# Minibinder variants against a LysR family regulator

The target is a DNA-binding transcriptional LysR family regulator from Streptosporangiaceae, possibly a single domain of it.

Target sequence: MDVQQLRYFVAVAEELHFGRAAERLHVTSSPLSRRIRELERELGRELFDRRHHRVELTPFGRTFLEPARDVLARFDALPRLAAPAPQAPPAPPVVRVGATPLAPTDVLDLVLETFEKVSPGAGLPLTLEPSAGLLALMAARKLDIAVVHLPVRDPGLRALALAEYRFAVAMRPGDPLAGRAELTVGDLAGREMLLPSPKVHPLVMNGLREHLRRGGVTRLRELPHNDVVQIAAHVAHSRALALATPGTLRGRVLVESGLVLVPLDDPDLRFRLGVVWPEGAEAHGGPLAEAIAVLRDRALAP

Starting binder: MNIDISDEELREAERQLAELMRRILQREAEVSAQGRPNLDDPIYYKLYEAHDMVRRFVKISRRRLRERKAREQ

The two are predicted to dock like this:
């Protein structure tokens, strides 16, 4: 398998037509088709379906396309390492950063400050989405690093835990629990508890729900729209409790609405926030590798 | 960022931060009234991005003011 075979594969995959790909590559169709068949033979799998008088990717061909593009992109970057420095200053590096707005901001601030220290002037475009959305963007190679809820169970990603937080329970001020310094799961037994949608991060949120249920909190409810003002009004006028995260914008709204937040002190109901990045990305050096090295000194133990 | 900021400019940035928080809550209510989850709304996340930008600017500016006062003590 060689770089030319990968170039030929990608060109045909993008054109879905051998003749157009051959024109794009400035070759004839016969050697193009032959080199692709050689690649298919070496892989033991067909990359294209040539039936029905059409060229289409096979399921394996679709799976192979993005890795092939990545190899070509890295190969094409090698000559830039040998090029003389241009007369003009090089463009500043760009690190595409994702973060969840549904968690405290201290980890995001640490990450951005770390990049500013190791790569002053770097572009740090920020995308804010729920952790599940950020993981999808990582898989699509649209982010270089993301601040997300942990754990993450994607073997293509590396992770560092950088902070651990307690949940809090929001309640009306007259609630019997409102005078407590902290709560256990047992203190919540028999109460209705409002929770965020599991769509935020299915692995983390489903684990949380399971742990609460095992502890005797069986009346778990999701409000349909996750509107923090409506949650606050519901809690203020009922005996319902709501799960809250202190130090977020939404947590601040709950407090400003007159609710009491009491910390939930249960070691199995803590959540971690950290960074994720693609496996192997730090081996290429640069600002990402330098920032990860700095952040590793701040990492929590597994 | 090495730009000096006046006390008045910092207070204006703090007012803009409060306005952005209010806009986030307003957008959340609008999306809720449409029967849509706010987690799927791109405008909601754009307001968070704006809020985060101003929040970080305010944090940096407050830190620089504290450091300036400490040097003058």
């Amino acid at each position: 398998m060689d770089v030319q075979q990968l170039r030929y594969f990608v060109a045909v995959a993008e054109e879905l037509h051998f003749g157009r790909a051959a024109e794009r590559l400035h070759v004839t169709s016969s050697p193009l088709s032959r080199r692709i068949r050689e690649l298919e033979r070496e892989l033991g799998r067909e990359l294209f379906d040539r039936r029905h008088h059409r060229v289409e990717l096979t399921p394996f061909g679709r799976t192979f396309l993005e890795p092939a593009r990545d190899v070509l992109a890295r190969f094409d970057a090698l000559p830039r390492l040998a090029a003389p420095a241009p007369q003009a200053p090089p463009a500043p590096p760009v690190v595409r950063v994702g973060a969840t707005p549904l968690a405290p901001t201290d980890v995001l601030d640490l990450v951005l400050e770390t990049f500013e220290k190791v790569s002053p002037g770097a572009g740090l475009p920020l995308t804010l989405e729920p952790s599940a959305g950020l993981l999808a963007l990582m898989a699509a190679r649209k982010l270089d690093i993301a601040v997300v809820h942990l754990p993450v169970r994607d073997p293509g990603l590396r992770a560092l835990a950088l902070a651990e937080y307690r949940f809090a329970v929001a309640m009306r001020p007259g609630d019997p629990l409102a005078g407590r310094a902290e709560l256990t799961v047992g203190d919540l037994a028999g109460r209705e508890m409002l929770l965020p949608s599991p769509k935020v991060h299915p692995l983390v949120m489903n684990g949380l729900r399971e742990h609460l249920r095992r502890g005797g909190v069986t009346r778990l409810r999701e409000l349909p729209h996750n509107d923090v003002v409506q949650i606050a009004a519901h809690v203020a006028h009922s005996r319902a409790l709501a799960l809250a995260t202190p130090g977020t914008l939404r947590g601040r709204v709950l407090v400003e609405s007159g609710l009491v937040l009491v910390p939930l002190d249960d070691p199995d109901l803590r959540f971690r926030l950290g960074v994720v990045w693609p496996e192997g990305a730090e081996a290429h050096g640069g600002p990402l590798a330098e920032a990860i090295a700095v952040l590793r000194d701040r990492a929590l133990a597994p | 960022m090495n730009i000096d900021i006046s006390d008045e400019e910092l207070r204006e940035a703090e007012r803009q931060l409060a306005e952005l928080m209010r806009r986030i809550l307003q957008r959340e209510a609008e999306v809720s009234a449409q029967g849509r989850p706010n987690l799927d709304d791109p405008i909601y996340y754009k307001l968070y991005e704006a809020h985060d930008m101003v929040r970080r600017f305010v944090k940096i500016s407050r830190r620089r003011l504290r450091e300036r006062k400490a040097r003058e003590q």

All structures and effects on binding here are computed predictions, presumably sensible guesses but not measurements.

## Candidate 1

Q: What does Arg36Thr, in the loop between the binder's helices, do to the starting design?

A: It is computed to be unfavorable, and the start remains the baseline. Arg36 only grazes target His225, yet with threonine the binder cannot be placed reliably. So slight a contact does not explain the result.

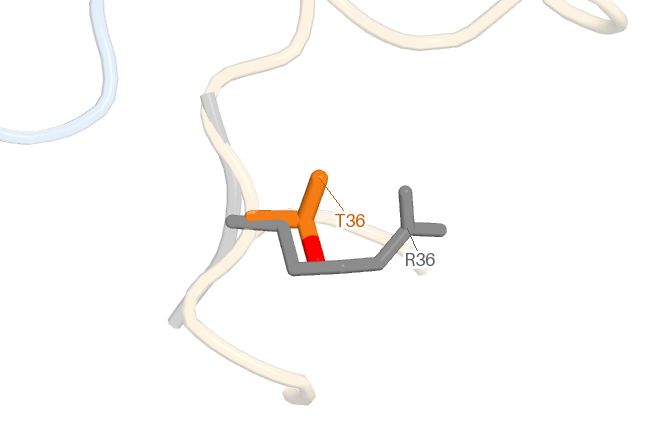
Arg36Thr laid onto the baseline pose, with the old side chain gray and the new one orange; target residues, blue in close-ups, are too distant to appear here. Here and below, any dashes link polar atoms that lie close in one sampled model; the description keeps to bonds found in a majority of the models.

## Candidate 2

Q: How does Met21Ile, in the binder's first helix, fare?

A: This mutation is computed to be strongly unfavorable. Met21 rests against target Leu249 and Arg252, while the variant has no dependable pose. Isoleucine is also hydrophobic, but it is shorter and branches near the backbone, so it may lack methionine's flexible reach.

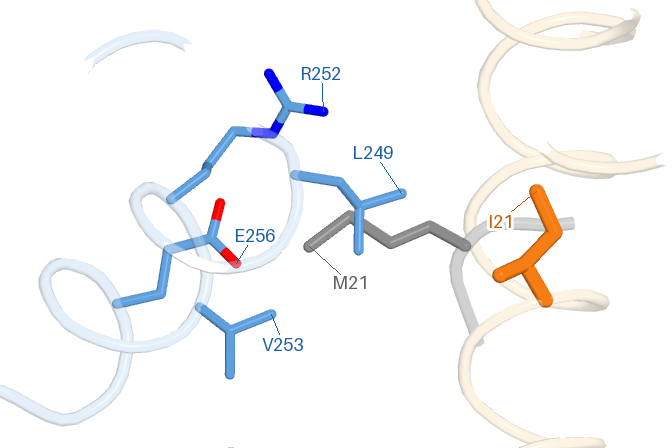
Met21Ile laid onto the baseline pose, with target Leu249, Arg252, Val253 and Glu256.

## Candidate 3

Q: What about Glu28Phe, farther along that helix?

A: The swap is computed to be highly unfavorable. Despite lying against the like-charged target Asp227, Glu28 forms a salt bridge with target Arg250 and a hydrogen bond to the backbone of target Val228. Phenylalanine can make neither, which probably explains why no convincing complex emerges.

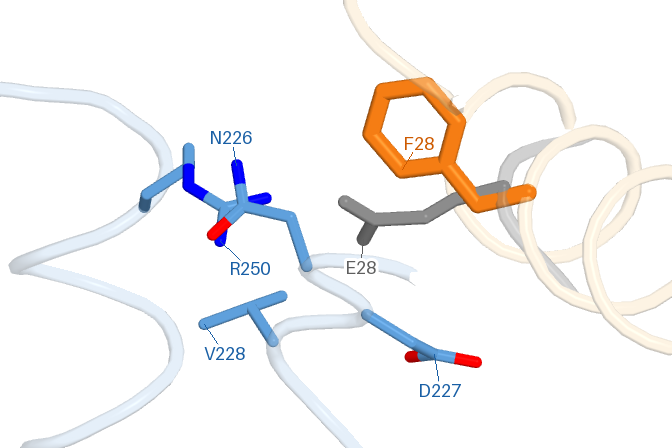
Glu28Phe laid onto the baseline pose, among target Asn226, Asp227, Val228 and Arg250.

## Candidate 4

Q: What happens when Glu28Asn is paired with Glu49Leu, in the binder's second helix?

A: The pair is computed to be strongly unfavorable, and the pose becomes uncertain. Asparagine is shorter than Glu28 and uncharged, so it cannot keep the salt bridge to target Arg250. Leucine's side chain cannot replace the hydrogen bond from Glu49 to the backbone of target Leu128. Either loss could be responsible.

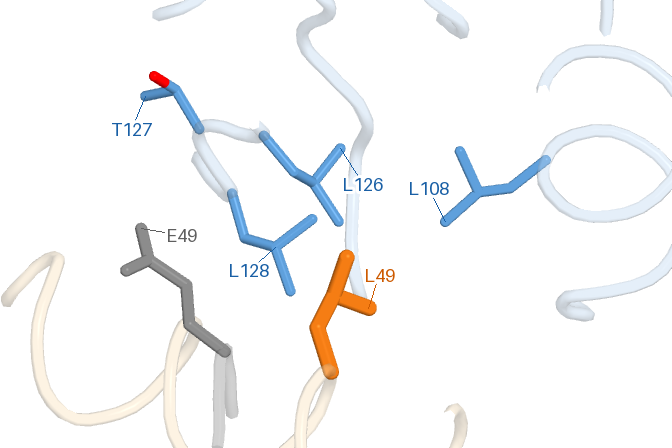
Glu49Leu laid onto the baseline pose, with target Leu108, Leu126, Thr127 and Leu128.

## Candidate 5

Q: How does the second helix take Arg55Glu with Arg63Lys?

A: Together they are computed to be very unfavorable, leaving no trustworthy pose. Binder Arg55 lies against target Thr105 and pairs with Asp109, whereas binder Arg63 merely brushes target Glu113. Putting a negative charge beside Asp109 seems the likelier cause, though neither mutation is tested alone.

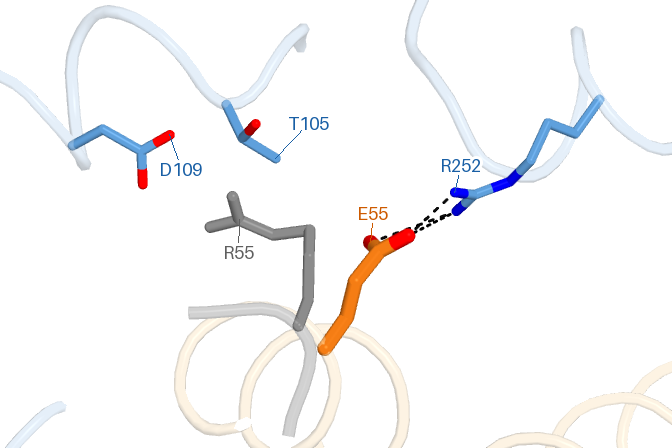
Arg55Glu with target Thr105, Asp109 and Arg252.

## Candidate 6

Q: And Arg55Asn, combined with Gly35His in the loop?

A: This candidate is also computed to be strongly unfavorable, with no settled placement. Asparagine avoids charge repulsion but still gives up the salt bridge to target Asp109, suggesting that the bridge matters. Binder Gly35 hardly meets target His225, although losing glycine's backbone freedom could contribute.

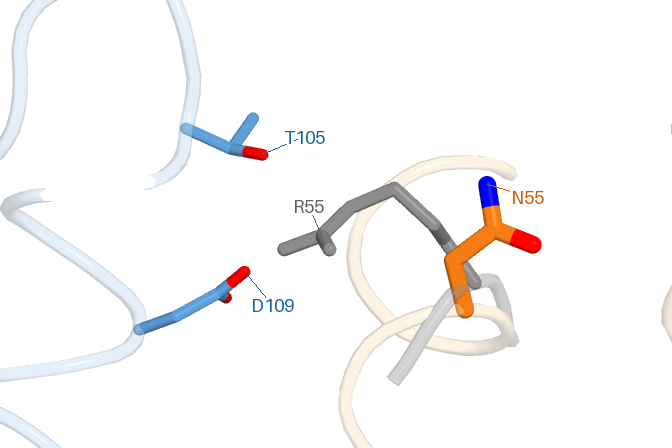
Arg55Asn with target Thr105 and Asp109.

## Candidate 7

Q: What follows from Tyr44Phe and Tyr48Arg, both in the second helix?

A: The combination is computed to be highly unfavorable and cannot be positioned with confidence. Binder Tyr44 only skims target Arg250, but Tyr48 covers target Pro101 and Leu249. A charged arginine may suit that nonpolar patch poorly, though the lost hydroxyl at position 44 may share the blame.

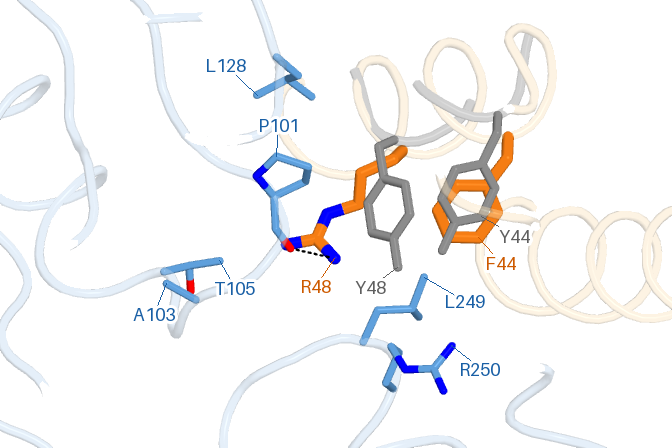
Tyr48Arg and Tyr44Phe, with target residues including Pro101, Leu128, Leu249 and Arg250.

## Candidate 8

Q: How do Ile24Val and Glu28Ile, in the first helix, compare with the baseline?

A: They are computed to be unfavorable by a wide margin, and no reliable pose results. Valine shortens a side chain that leans on target Leu249, and isoleucine removes Glu28's polar links to target Val228 and Arg250. Aromatic, amide and aliphatic replacements of Glu28 all accompany large setbacks, which points to a need for its carboxylate.

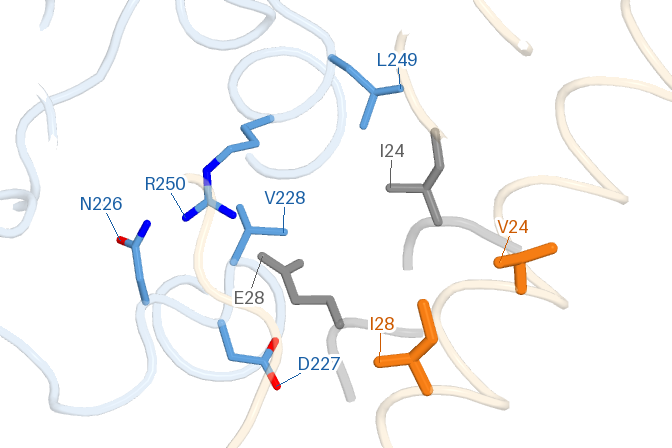
Glu28Ile and Ile24Val laid onto the baseline pose, near target Asp227, Val228, Leu249 and Arg250.

## Candidate 9

Q: What is the effect of Pro37His, in the binder's loop?

A: It is computed to be strongly favorable and becomes the baseline. Proline scarcely reaches target His225. Histidine hydrogen-bonds to target Ser197 and Glu222 and nestles against Lys199, His225 and Asn226. Its ring can both donate and accept hydrogen bonds, which plausibly anchors the loop in this polar patch.

Elsewhere, binder Asn38 gains a hydrogen bond to target Asn226, and binder Met21 and Leu25 reach target Val253 and Val229, respectively. Binder Ser32 stops packing against target Asp227.

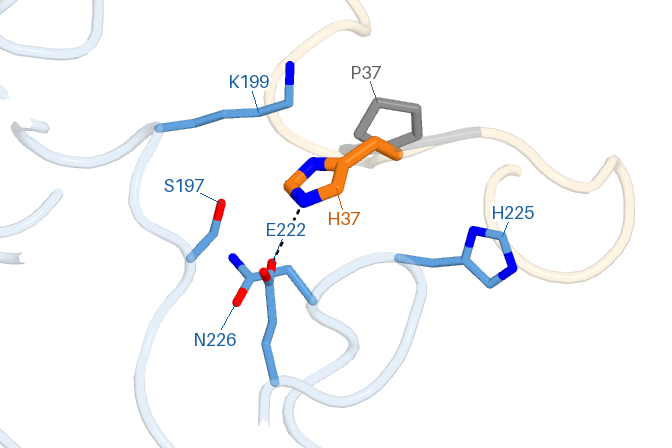
Pro37His, with the old binder laid onto the new pose, among target Ser197, Lys199, Glu222, His225 and Asn226.

## Candidate 10

Q: With His37 in place, what does the neighboring Arg36His do?

A: It is computed to be about neutral and is not kept. Either residue hydrogen-bonds to target His225 through its own backbone, so that link survives the swap. A salt bridge from binder Lys59 to target Glu113 disappears at no evident cost.

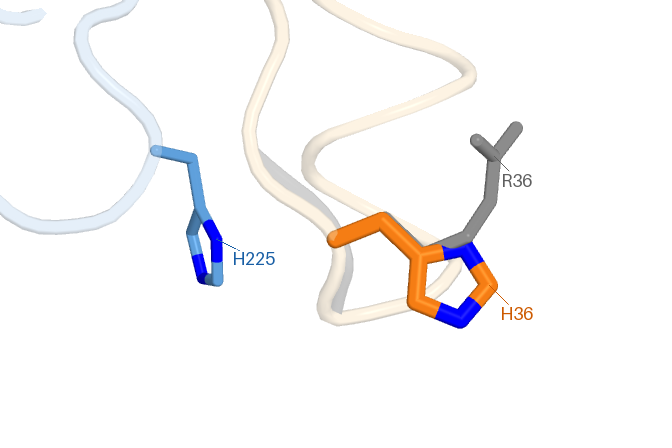
Arg36His beside target His225.

## Candidate 11

Q: What comes of Arg23Val and Ala50Gly, one in each binder helix?

A: The effect is computed to be roughly neutral, so the baseline stands. Position 23 has no lasting target contact in either form. Position 50 trades a faint touch on target Leu43 for one on Val71, both outside the main site. The pose shifts and binder Met21 leaves target Val253, apparently with little net consequence.

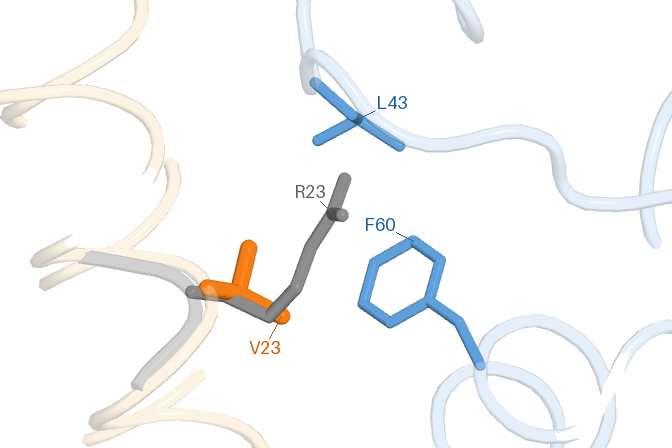
Arg23Val, with the old binder laid onto the new pose, and target Leu43 and Phe60.

## Candidate 12

Q: How does Arg36Met fare alongside Tyr44Phe?

A: This pair is computed to be unfavorable and is dropped. Met36 keeps the backbone hydrogen bond to target His225, while Phe44 loses tyrosine's glancing contact with target Arg250. These small differences do not clearly explain the result or show which mutation causes it.

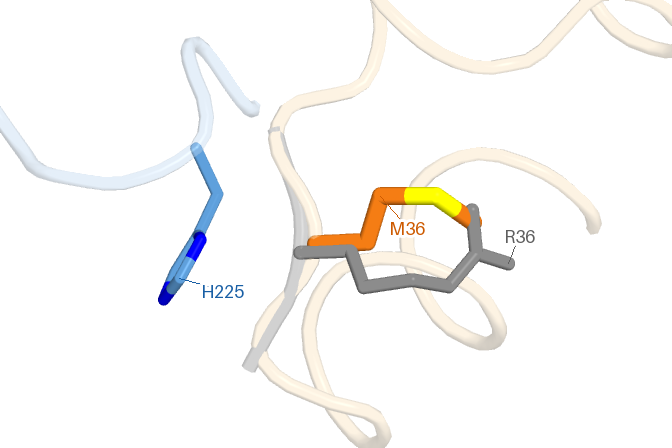
Arg36Met beside target His225.

## Candidate 13

Q: What about Ala13Ser in the first helix and Val54Leu in the second?

A: They are computed to be unfavorable, leaving the baseline unchanged. The old residues lightly touch target Thr63 and Phe60, away from the main site, and the new ones make no steady contact. Binder Lys59 loses target Glu113, but that also happens in the neutral candidate 10. The cause might instead lie in the stability or packing of the binder's own helices.

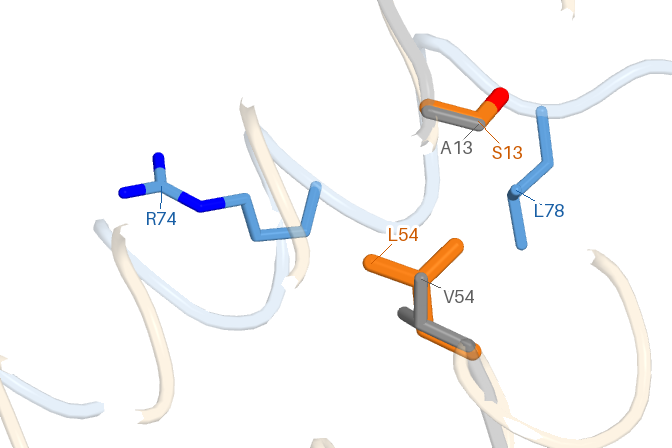
Val54Leu and Ala13Ser, with the old binder laid onto the new pose, and target Arg74 and Leu78.

## Candidate 14

Q: What do Gln16Arg and Tyr48Leu, again one in each helix, do together?

A: The candidate is computed to be essentially neutral and is not adopted. Gln16 hydrogen-bonds to target Arg45 and lies against Phe60, outside the main site, while arginine finds no regular partner. Binder Leu48 keeps target Pro101 but loses Leu249, suggesting that a smaller nonpolar residue is tolerated. Also lost are binder Asn38's backbone hydrogen bond with target His225 and binder Lys59's bridge to target Glu113.

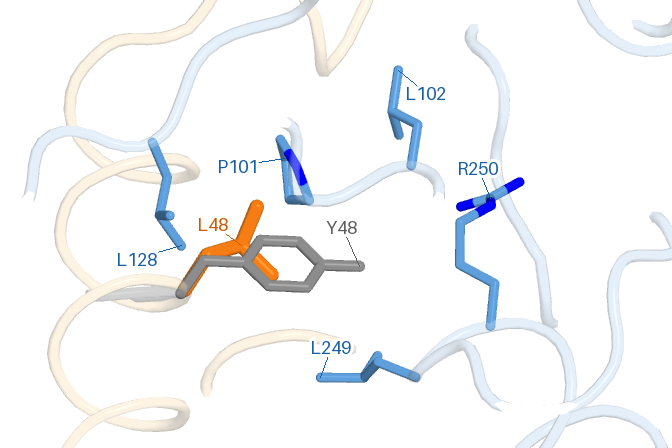
Tyr48Leu with target Pro101, Leu102, Leu128, Leu249 and Arg250.

## Candidate 15

Q: How does Asp7Glu, early in the first helix, compare?

A: It is computed to make little difference, and the baseline holds. The charge is conserved, and neither residue consistently meets the target. Binder Met21 and Lys59 lose their respective contacts with target Val253 and Glu113, which therefore look dispensable.

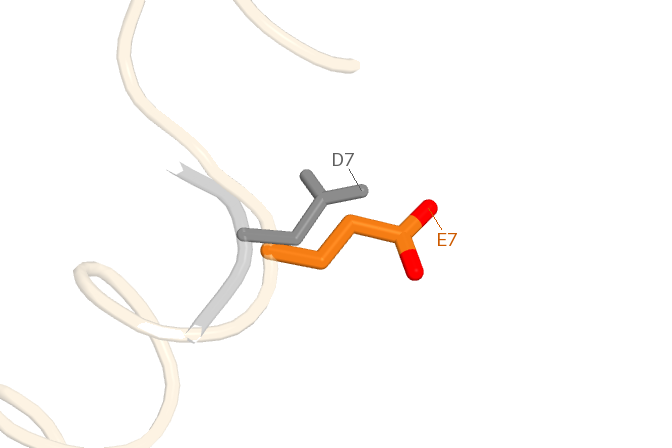
Asp7Glu, with no target residue near enough to draw.

## Candidate 16

Q: What happens when Tyr48Leu comes with Arg56Phe, in the same helix?

A: The pair is computed to be favorable, and both join His37 in the baseline. Leu48 contacts target Leu102 in place of Pro101 and Leu249. Where Arg56 meets only target Leu112, Phe56 lies along Asp109, Leu112, Glu113 and Glu116, probably covering the leucine and the carbon stems of the acids.

Binder Leu39, Met53 and Ile60 gain contacts with target Val200, Leu126 and Glu113, respectively. Binder Leu25 and Tyr45 lose target Val253 and Glu129, and binder Asn38 loses its backbone bond to target His225. Since Tyr48Leu also appears in the neutral candidate 14, Phe56 is the likelier contributor, but no variant isolates it.

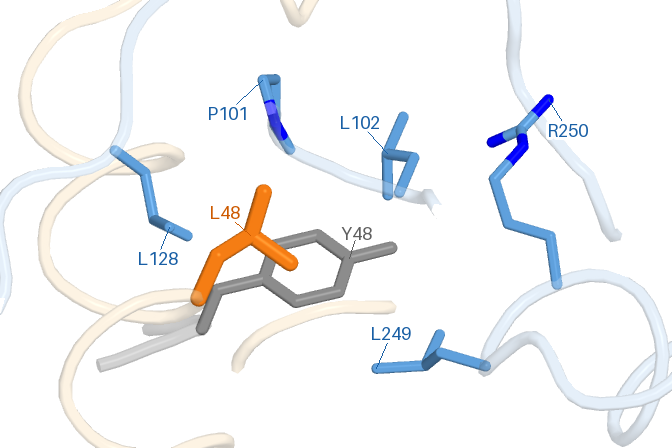
Tyr48Leu amid target Pro101, Leu102, Leu128, Leu249 and Arg250.

## Candidate 17

Q: What do Ile3Phe, in the binder's N-terminal tail, and Ile60Met, in its second helix, do?

A: These mutations are computed to be favorable, and both are kept. Ile3 has no steady partner, whereas Phe3 rests on target Glu116. Met60 lies against target Glu113, as isoleucine does. Binder Leu25 regains target Val253 and binder Met53 reaches target Leu112, while binder Lys59 loses its bridge to target Glu113. Wider coverage of the target helix around Leu112 may explain the gain, but the two mutations cannot be separated.

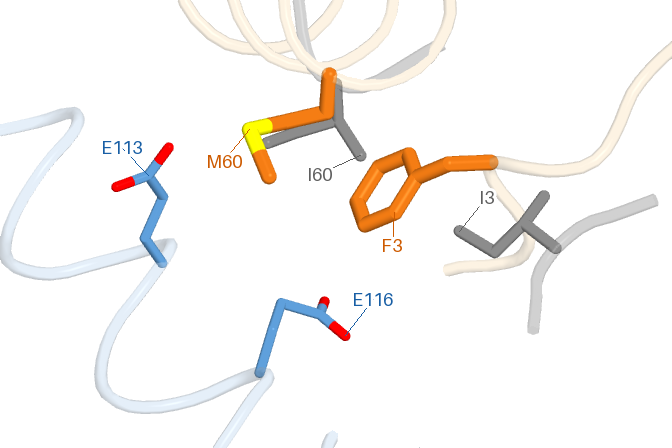
Ile60Met and Ile3Phe with target Glu113 and Glu116.

## The design and its interface

The best design overall carries Ile3Phe, Pro37His, Tyr48Leu, Arg56Phe and Ile60Met. It is computed to be far more favorable than the start, with a confidently predicted interface.

Final binder: MNFDISDEELREAERQLAELMRRILQREAEVSAQGRHNLDDPIYYKLLEAHDMVRFFVKMSRRRLRERKAREQ

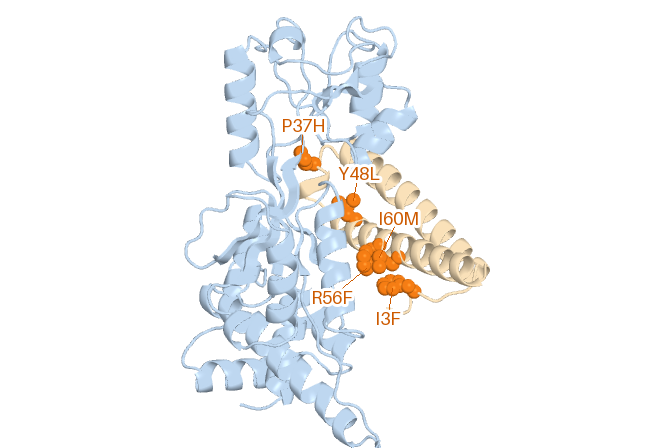
The whole final complex, with the target pale blue, the binder pale orange and side chains that differ from the start as orange spheres.

The predictions favor a polar anchor in each part of the binder. In the first helix, Glu28 engages target Arg250 and the backbone of Val228. In the loop, His37 fits among target Ser197, Lys199, His225 and Asn226, and it is the only mutation with a benefit shown on its own. In the second helix, Arg55 pairs with target Asp109 and Glu49 bonds to the backbone of target Leu128, although both are changed only alongside other mutations.

Around these anchors, the predictions favor nonpolar packing: a flexible methionine at binder position 21 against target Leu249, and leucine or tyrosine at 48 near target Pro101 and Leu102. As a group, binder Phe3, Phe56 and Met60 appear to suit the target helix running from Asp109 to Glu116.

They disfavor replacing binder Glu28, or putting isoleucine at 21 or threonine at 36. On the weaker evidence of paired mutations, they also argue against removing the positive charge at 55, placing one at 48 or dropping the hydroxyl of Tyr44.